Designing a minibinder against a RelE/StbE family toxin

The target is a type II toxin-antitoxin system mRNA interferase toxin of the RelE/StbE family, from Paracoccaceae.

Target sequence: MPSARPDWTDEARQDLAAIIAYIAADNPAAADAFLDRIIDRTDSLPHHPHAFRKGRLPGTREMVLHPHYILVYAPRADGILILRLLHSARNWP

Starting binder sequence: MDIIKKIVKNIIRQLKKLLKELKKEAENGLKDPEKFKNLEINFRTDLRFMMAFFPDYVDDELVKKLKKQLKEVEKMQ

Backbone model:
């Protein structure tokens, strides 16, 4: 049973920073709630690494985060690597 | 490699800006209490985000100073 929290690429942490700032500019409470949801949902990933749909990029999976965000991650032997956090309407890859 | 340091530097700048705005609202007699509450939420969210996602870049003394400054502003009410 994997107990380690997921690793985030530098690019994924930058994605998250941009999204938090974007939401907070309009709705501070929503940004706070989004941060909580990200932490909660990503802490559950190591327990169910293959639960979400196969990603568009080979070797990845995608978790839909409502209202409009997709988390792109890769299950690995040593845990979970979070690659990107994207707006769901964005062209990806 | 400088990208993470830049992100953290920007978050710290935002935290300091939020404190300045909070102080201004408190000094003006809290004319907009909802704005003050929203600034507090933004401050706490940014601080939690920085500590959770950039732990190796967090200066404990800076965090203590920022928290103390927030308490001082809250006492101005």
């Amino acid at each position: 049973m994997p107990s380690a929290r997921p690793d985030w690429t530098d690019e994924a942490r930058q994605d998250l920073a941009a999204i938090i700032a974007y939401i907070a500019a309009d709705n501070p409470a929503a940004a706070d709630a989004f941060l909580d949801r990200i932490i909660d949902r990503t802490d559950s990933l190591p327990h169910h690494p293959h639960a979400f749909r196969k990603g568009r990029l080979p070797g990845t999976r995608e978790m839909v985060l409502h209202p409009h965000y997709i988390l792109v991650y890769a299950p690995r032997a040593d845990g979970i690597l979070i690659l990107r956090l994207l707006h769901s309407a964005r062209n990806w890859p | 490699m400088d990208i993470i340091k830049k992100i953290v530097k920007n978050i710290i700048r935002q935290l300091k800006k939020l404190l300045k705005e909070l102080k201004k609202e408190a000094e003006n007699g809290l004319k907009d209490p909802e704005k003050f509450k929203n600034l507090e939420i933004n401050f706490r969210t940014d601080l939690r985000f920085m500590m959770a996602f950039f732990p190796d870049y967090v200066d404990d003394e800076l965090v203590k100073k920022l928290k103390k400054q927030l308490k001082e502003v809250e006492k101005m009410q």

All structures and binding outcomes here are computed predictions, not assay measurements.

The first step is N38K, and predicted affinity falls steeply. In the starting design, Asn38 on the binder's second helix rests against the target's Pro28. With lysine there, the binder has no reliable modelled placement. A long, charged side chain may be a poor neighbour for the nonpolar proline ring. The starting design remains the current lead.

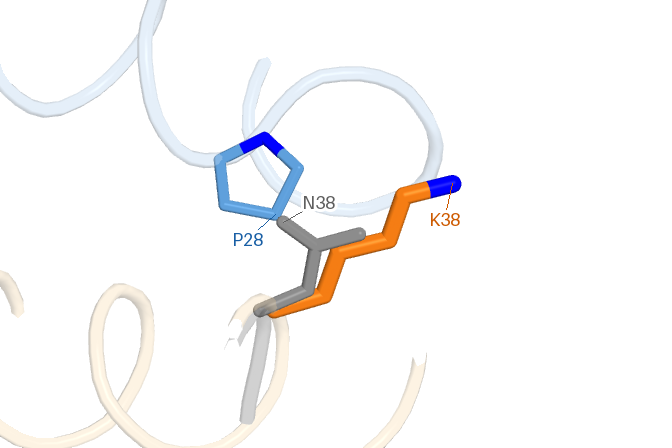
N38K beside the target's Pro28, with the old side chain in gray, the new one in orange and target residues in blue. Here and below, any dashes link polar atoms that lie close in one sampled model; the discussion ignores those that don't recur across predictions.

The second step, M76K, outperforms the starting design in silico. Position 76, in the binder's third helix, makes no lasting contact with the target as either methionine or lysine, so the contacts do not explain the gain. M76K is carried forward in the current lead.

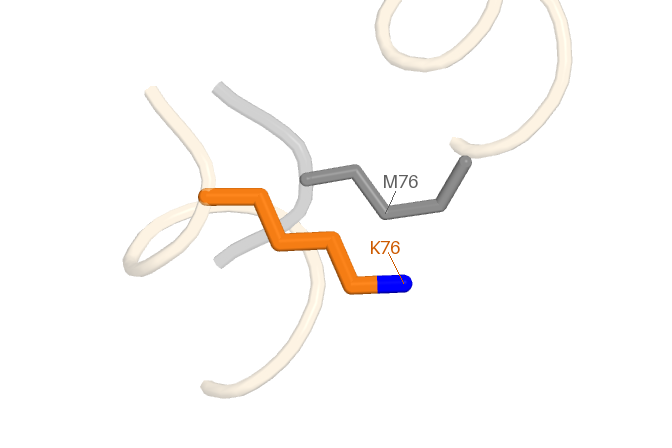
M76K, with no target residue near enough to be drawn.

Step three makes the change R48H, which underperforms badly in silico. The binder's Arg48, on the second helix, forms salt bridges with the target's Asp32 and Asp36 and lies against its Leu35. The histidine variant cannot be placed with confidence. Histidine is shorter and mostly uncharged at neutral pH, so it probably lacks both the reach and the charge these aspartates call for. Arg48 stays.

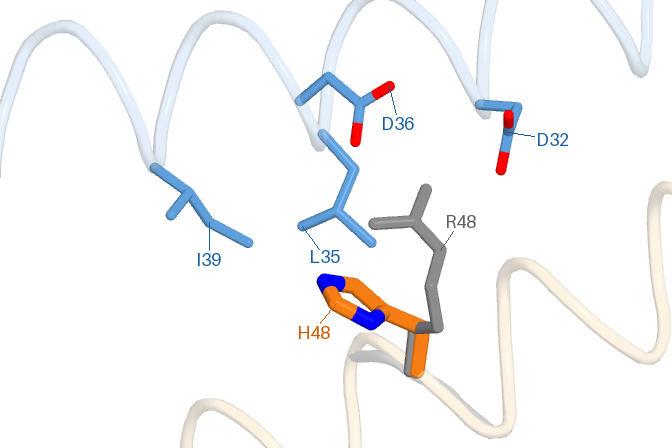
R48H laid onto the earlier design's pose, with the target's Asp32, Leu35, Asp36 and Ile39.

With N42E in step four, predicted affinity drops sharply. Glutamate at this second-helix position touches the target's Pro28, as asparagine does. Elsewhere, the binder's Asn38 loses Pro28 and its Thr45 picks up the target's Ala31. The added charge may sit awkwardly in this particular arrangement around the proline, though such small shifts hardly account for so large a loss. The change is dropped.

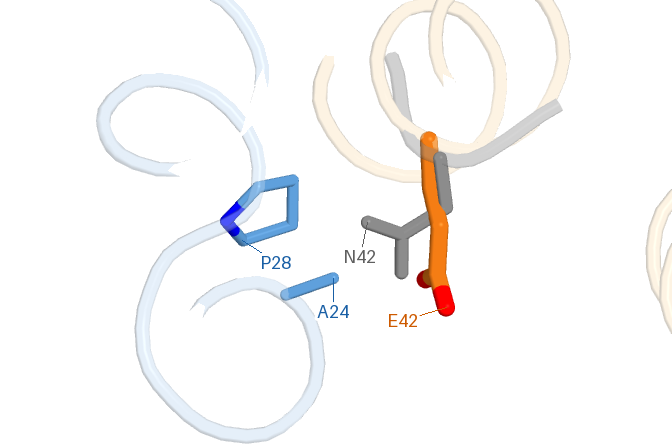
N42E near the target's Ala24 and Pro28.

Step five combines I3M, N42Q and R48Q, and the result falls far short of the current lead in silico. In the lead, Ile3 on the first helix touches the target's Gln14, Asn42 touches its Pro28, and Arg48 pairs with its aspartates. No dependable pose emerges for the variant. Neutral glutamine cannot form salt bridges, which makes R48Q a likely contributor, but the three changes cannot be separated.

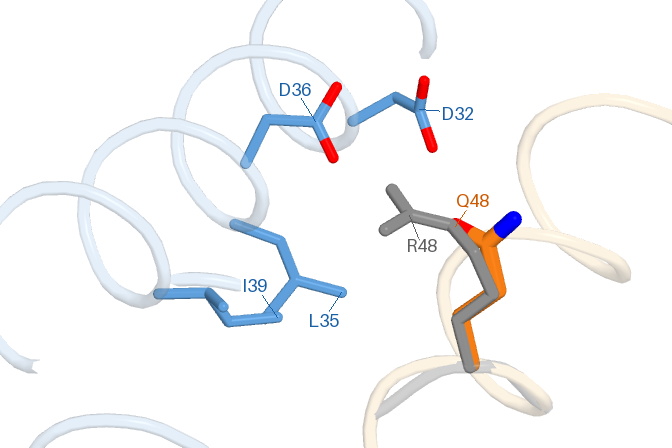
R48Q laid onto the earlier design's pose, with the target's Asp32, Leu35, Asp36 and Ile39.

Step six is I41G, and computed affinity falls a long way. Ile41, on the binder's second helix, presses against the target's Pro28. Glycine leaves no side chain to do so, and the modelled complex becomes uncertain. With the neighbouring residues as they stand, the binder seems to rely on this nonpolar contact, so the lead keeps Ile41.

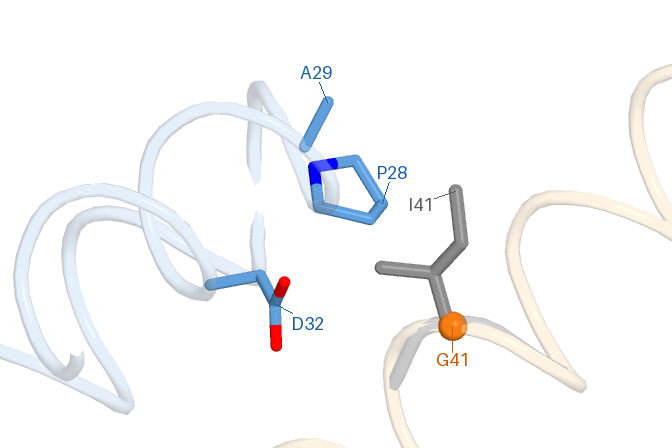
I41G laid onto the earlier design's pose, with the target's Pro28, Ala29 and Asp32.

Step seven repeats N38K, now alongside Lys76, and it again underperforms by a wide margin in silico. This time a pose is available, and the binder's Lys38 lies against the target's Pro28 just as Asn38 does. The contacts offer no clear cause, which shows that keeping a contact need not preserve predicted affinity. Lysine is set aside.

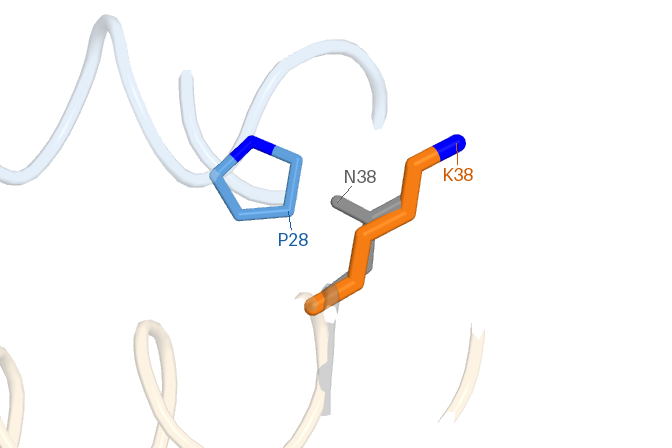
N38K next to the target's Pro28.

In step eight, T45V, F54L and Y57D together bring a large fall in predicted affinity. On the lead's second helix, Thr45 hydrogen bonds to and rests on the target's Asp32, while Phe54 lies against its Arg13. The binder's Tyr57 sits in a loop with no persistent target contact. The variant has no trustworthy pose. It gives up a hydroxyl, shrinks a nonpolar side chain and adds a loop charge all at once, so this step cannot assign blame. The lead is unchanged.

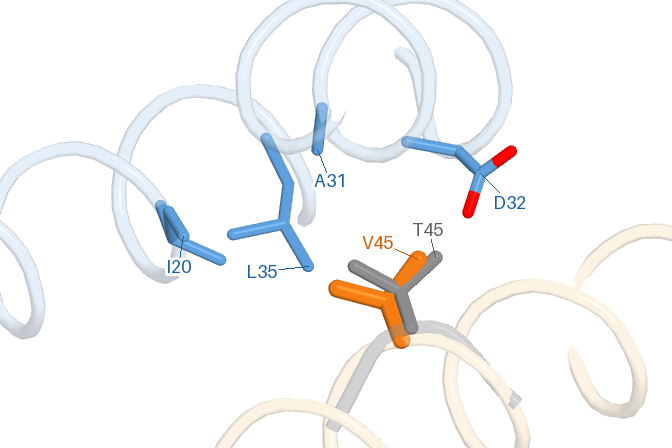
T45V laid onto the earlier design's pose, with the target's Ile20, Ala31, Asp32 and Leu35.

Step nine, I41A, heavily underperforms the current lead in silico. The binder's Ile41, which contacts the target's Pro28, is cut back to a methyl group, and no convincing placement results. Alanine favors helices much more than glycine does, yet both fare poorly here. That points to lost packing as the likelier cause in this background. Ile41 is retained.

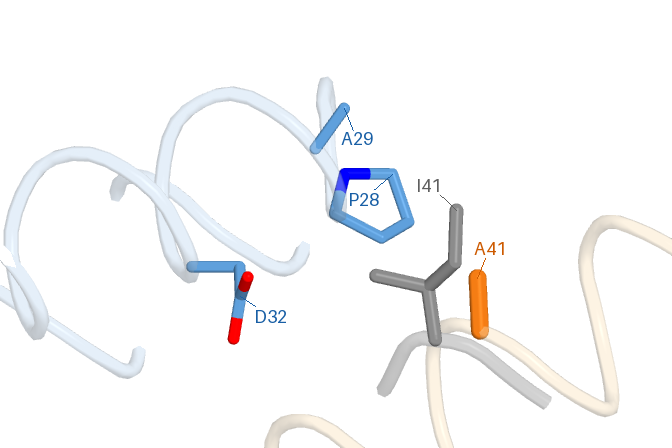
I41A with the target's Pro28, Ala29 and Asp32.

Step ten brings I7L, N38Q and R48M, and predicted affinity plunges. In the lead, Ile7 on the first helix meets the target's Gln14, Asn38 meets its Pro28, and Arg48 bridges its Asp32 and Asp36. The variant's position on the target is unresolved. Methionine could plausibly cover the target's Leu35 but offers the aspartates no charge. This fits the earlier Arg48 replacements, although the other changes may contribute. None is kept.

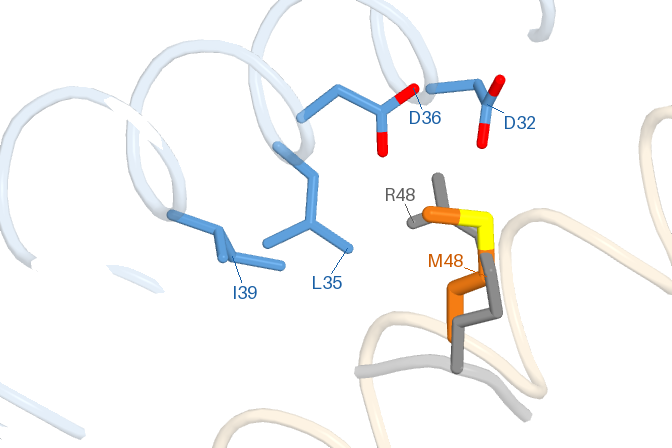
R48M with the target's Asp32, Leu35, Asp36 and Ile39.

Step eleven joins I41G, T45V and F54L, and predicted affinity rises. The binder's Gly41 only grazes the target's Pro28. Val45 gives up threonine's hydrogen bond to the target's Asp32 but packs against both that residue and Ala31, while Leu54 takes over phenylalanine's contact with the target's Arg13. The binder's Asn38 and Asn42 both lose their packing on Pro28, and Asn42 now meets the target's Ala24. All three changes enter the current lead.

Each of them has already appeared in a variant that fares much worse. One reading is that the second helix settles differently, with nonpolar packing by Val45 making the Pro28 contacts less necessary, but no single change can take the credit. The comparison also casts suspicion on Y57D in step eight, without isolating it, since that variant also keeps Ile41.

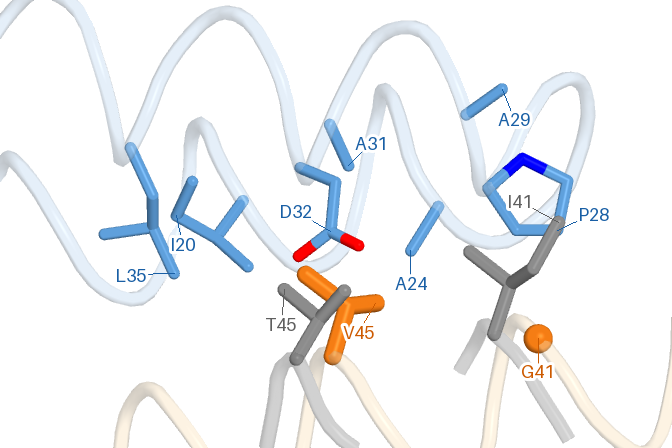
T45V and I41G with the target's Ile20, Ala24, Pro28, Ala29, Ala31, Asp32 and Leu35.

Step twelve is I4L, and predicted affinity holds about level. On the binder's first helix, leucine contacts the target's Asp10 and Arg13 just as isoleucine does. The two side chains match in size and are both nonpolar, and this site appears indifferent to where they branch. The current lead keeps Ile4.

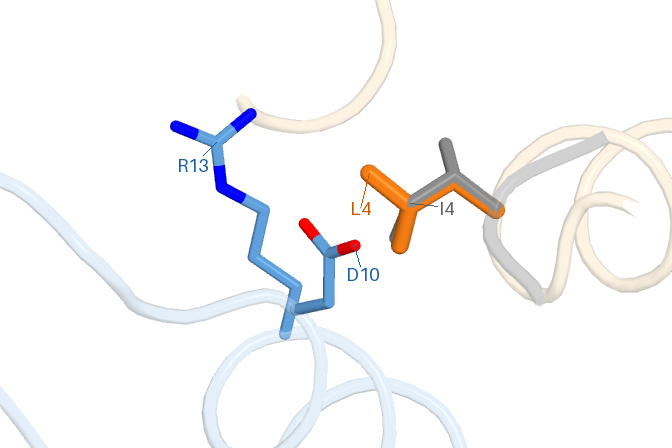
I4L beside the target's Asp10 and Arg13.

D59V, in step thirteen, underperforms markedly in silico. Neither residue at this binder loop position stays in touch with the target, yet the interface shifts. The binder's Ile7 gains the target's Arg13, its Asn42 hydrogen bonds to the backbone of Ala24, and its Arg44 forms a salt bridge with Asp32. Meanwhile the binder's Ile4, Val45 and Phe49 lose their packing on the target's Arg13, Asp32 and Ile20, respectively. Aspartate may help shape the loop and so position the helices, and the new contacts apparently do not make up for the disturbance. Asp59 stays.

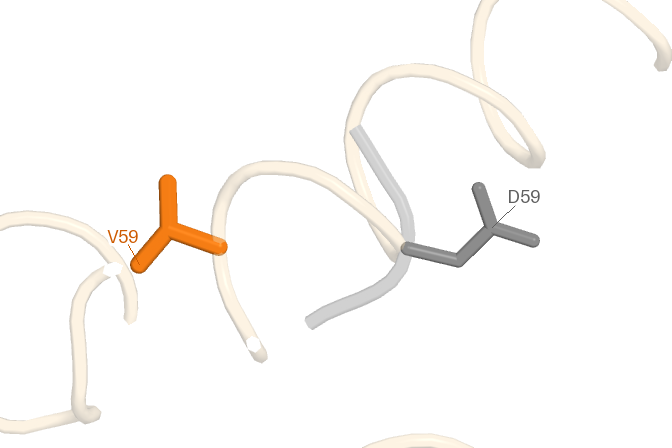
D59V, with the old binder laid onto the new pose and no target residue close enough to draw.

Step fourteen combines I4L, E40Q and N42E, which roughly match the current lead in silico. The binder's Leu4 again touches the target's Asp10 and Arg13, and position 40 on the second helix has no regular target contact before or after. Glu42 rests on the target's Ala24, as Asn42 does. N42E is costly in step four, where it faces Pro28, so its new surroundings may be more forgiving. Alternatively, E40Q may offset the added negative charge. The lead does not change.

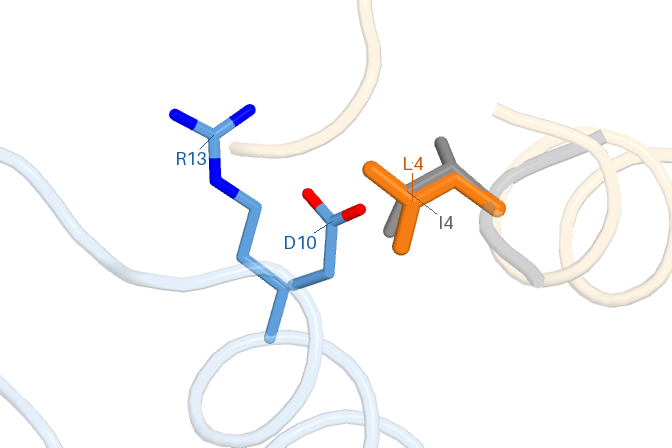
I4L with the target's Asp10 and Arg13.

With I7A, N38H and G41A in step fifteen, computed affinity is essentially unchanged. The binder's Ala7 keeps only a faint version of isoleucine's contact with the target's Gln14. Asn38 and Gly41 merely brush the target's Pro28, whereas His38 and Ala41 both pack against it. His38 also touches the target's Asp26 and hydrogen bonds to the backbone of its Ala25. Gains here may cancel a loss on the first helix, or all these contacts may matter little. The changes are not adopted.

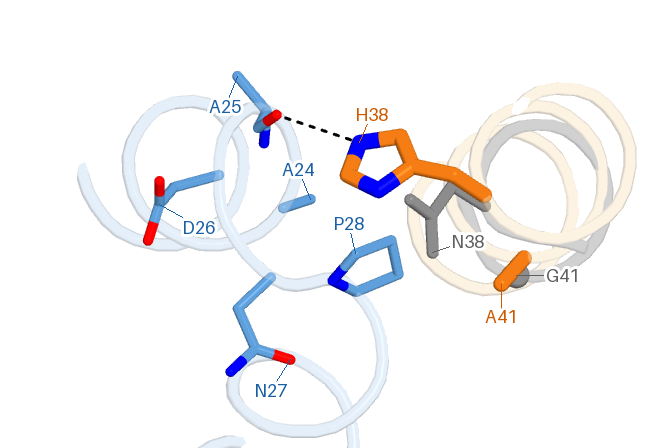
N38H and G41A beside the target's stretch from Ala24 to Pro28.

Step sixteen makes F53W, and predicted affinity falls drastically. Phe53, on the binder's second helix, nestles among the target's Trp8, Leu16, Leu35 and Ile39, and also makes a backbone hydrogen bond with its Arg13. The tryptophan variant finds no settled pose. Both residues are aromatic, so the likely trouble is shape: the larger double ring may not fit a nonpolar pocket that phenylalanine already fills. Phe53 is kept.

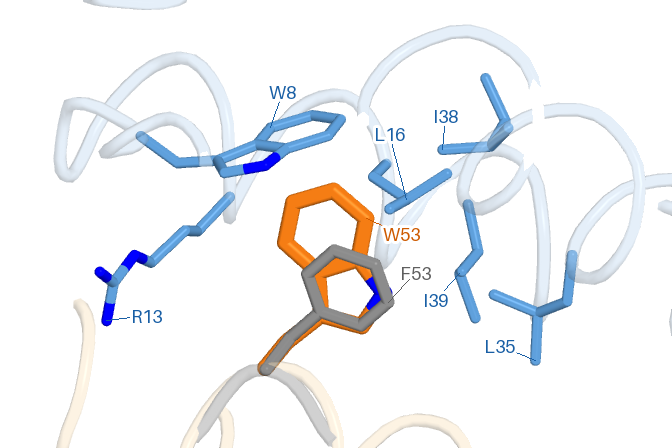
F53W laid onto the earlier design's pose, with the target's Trp8, Arg13, Leu16, Leu35, Ile38 and Ile39.

In step seventeen, the set I3V, D46S and F49K underperforms severely in silico. In the lead, Ile3 touches the target's Gln14. On the second helix, Asp46 skims the target's Ile20 and Ala24, and Phe49 covers its Leu16, Ala17, Ile20 and Leu35. The variant cannot be positioned reliably. Burying a lysine charge in this nonpolar patch would be costly, so F49K is the leading suspect, though it is not tested alone. The lead stands.

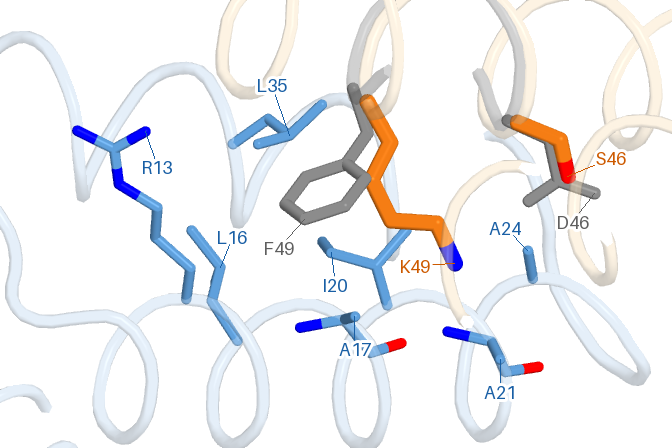
F49K and D46S laid onto the earlier design's pose, with target residues including Leu16, Ala17, Ile20, Ala24 and Leu35.

Step eighteen applies I7W, G41L and R48H, and predicted affinity falls far below that of the current lead. The lead's Ile7 contacts the target's Gln14, and its Gly41 hardly reaches Pro28. Its Arg48 bridges the target's Asp32 and Asp36, hydrogen bonds to the Asp32 backbone and leans on Leu35. The variant yields no credible pose. R48H is damaging by itself in step three and could be enough here, so little can be concluded about the bulkier residues at 7 and 41. These changes are discarded.

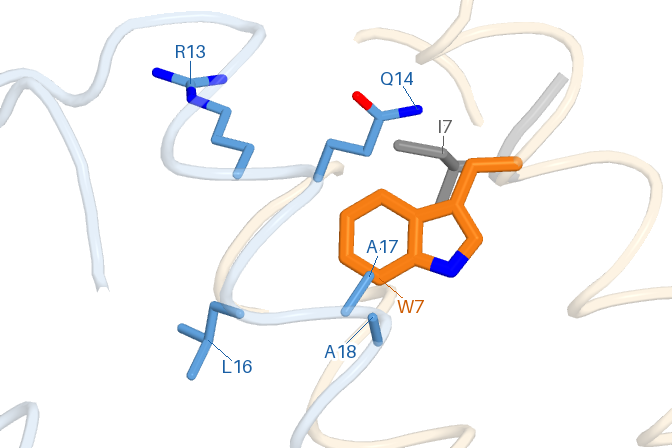
I7W laid onto the earlier design's pose, with the target's Arg13, Gln14, Leu16, Ala17 and Ala18.

The best design overall is the one from step eleven, carrying I41G, T45V, F54L and M76K. It far outperforms the starting design in silico, and its interface is predicted with confidence.

Final binder sequence: MDIIKKIVKNIIRQLKKLLKELKKEAENGLKDPEKFKNLEGNFRVDLRFMMAFLPDYVDDELVKKLKKQLKEVEKKQ

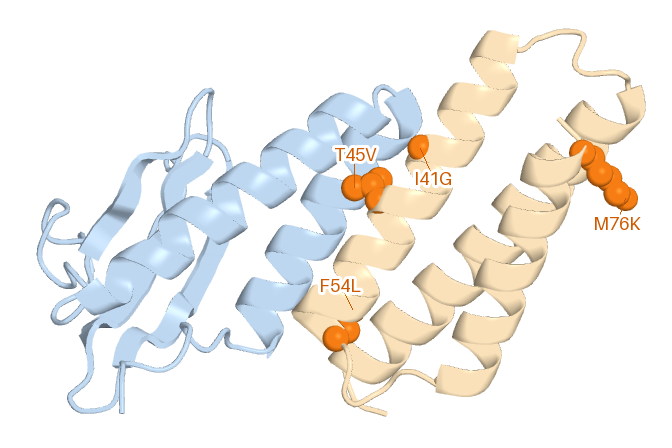
The whole final complex, with the target in pale blue, the binder in pale orange and side chains that differ from the start as orange spheres.

Against this target, the predictions favor a binder whose second helix carries the interface. They favor phenylalanine at binder position 53, in the pocket formed by the target's Trp8, Leu16, Leu35 and Ile39. Phenylalanine at 49 suits the adjoining patch of Leu16, Ala17, Ile20 and Leu35, and arginine at 48 supplies the reach and positive charge for Asp32 and Asp36. As a set, the binder's Gly41, Val45 and Leu54 are preferred, with valine against the target's Ala31 and Asp32 and leucine against its Arg13.

The edges appear more flexible. Nonpolar side chains at binder positions 3, 4 and 7 lie along the target's Asp10, Arg13 and Gln14, with isoleucine or leucine serving equally at 4. What binder positions 38, 41 and 42 tolerate near the target's Ala24 and Pro28 seems to depend on the surrounding changes. Away from the interface, the predictions favor Lys76 and keeping Asp59 in the binder. They argue against replacing Arg48, enlarging Phe53 to tryptophan, putting lysine at 38 or probably at 49, and trimming Ile41 without the accompanying changes at 45 and 54.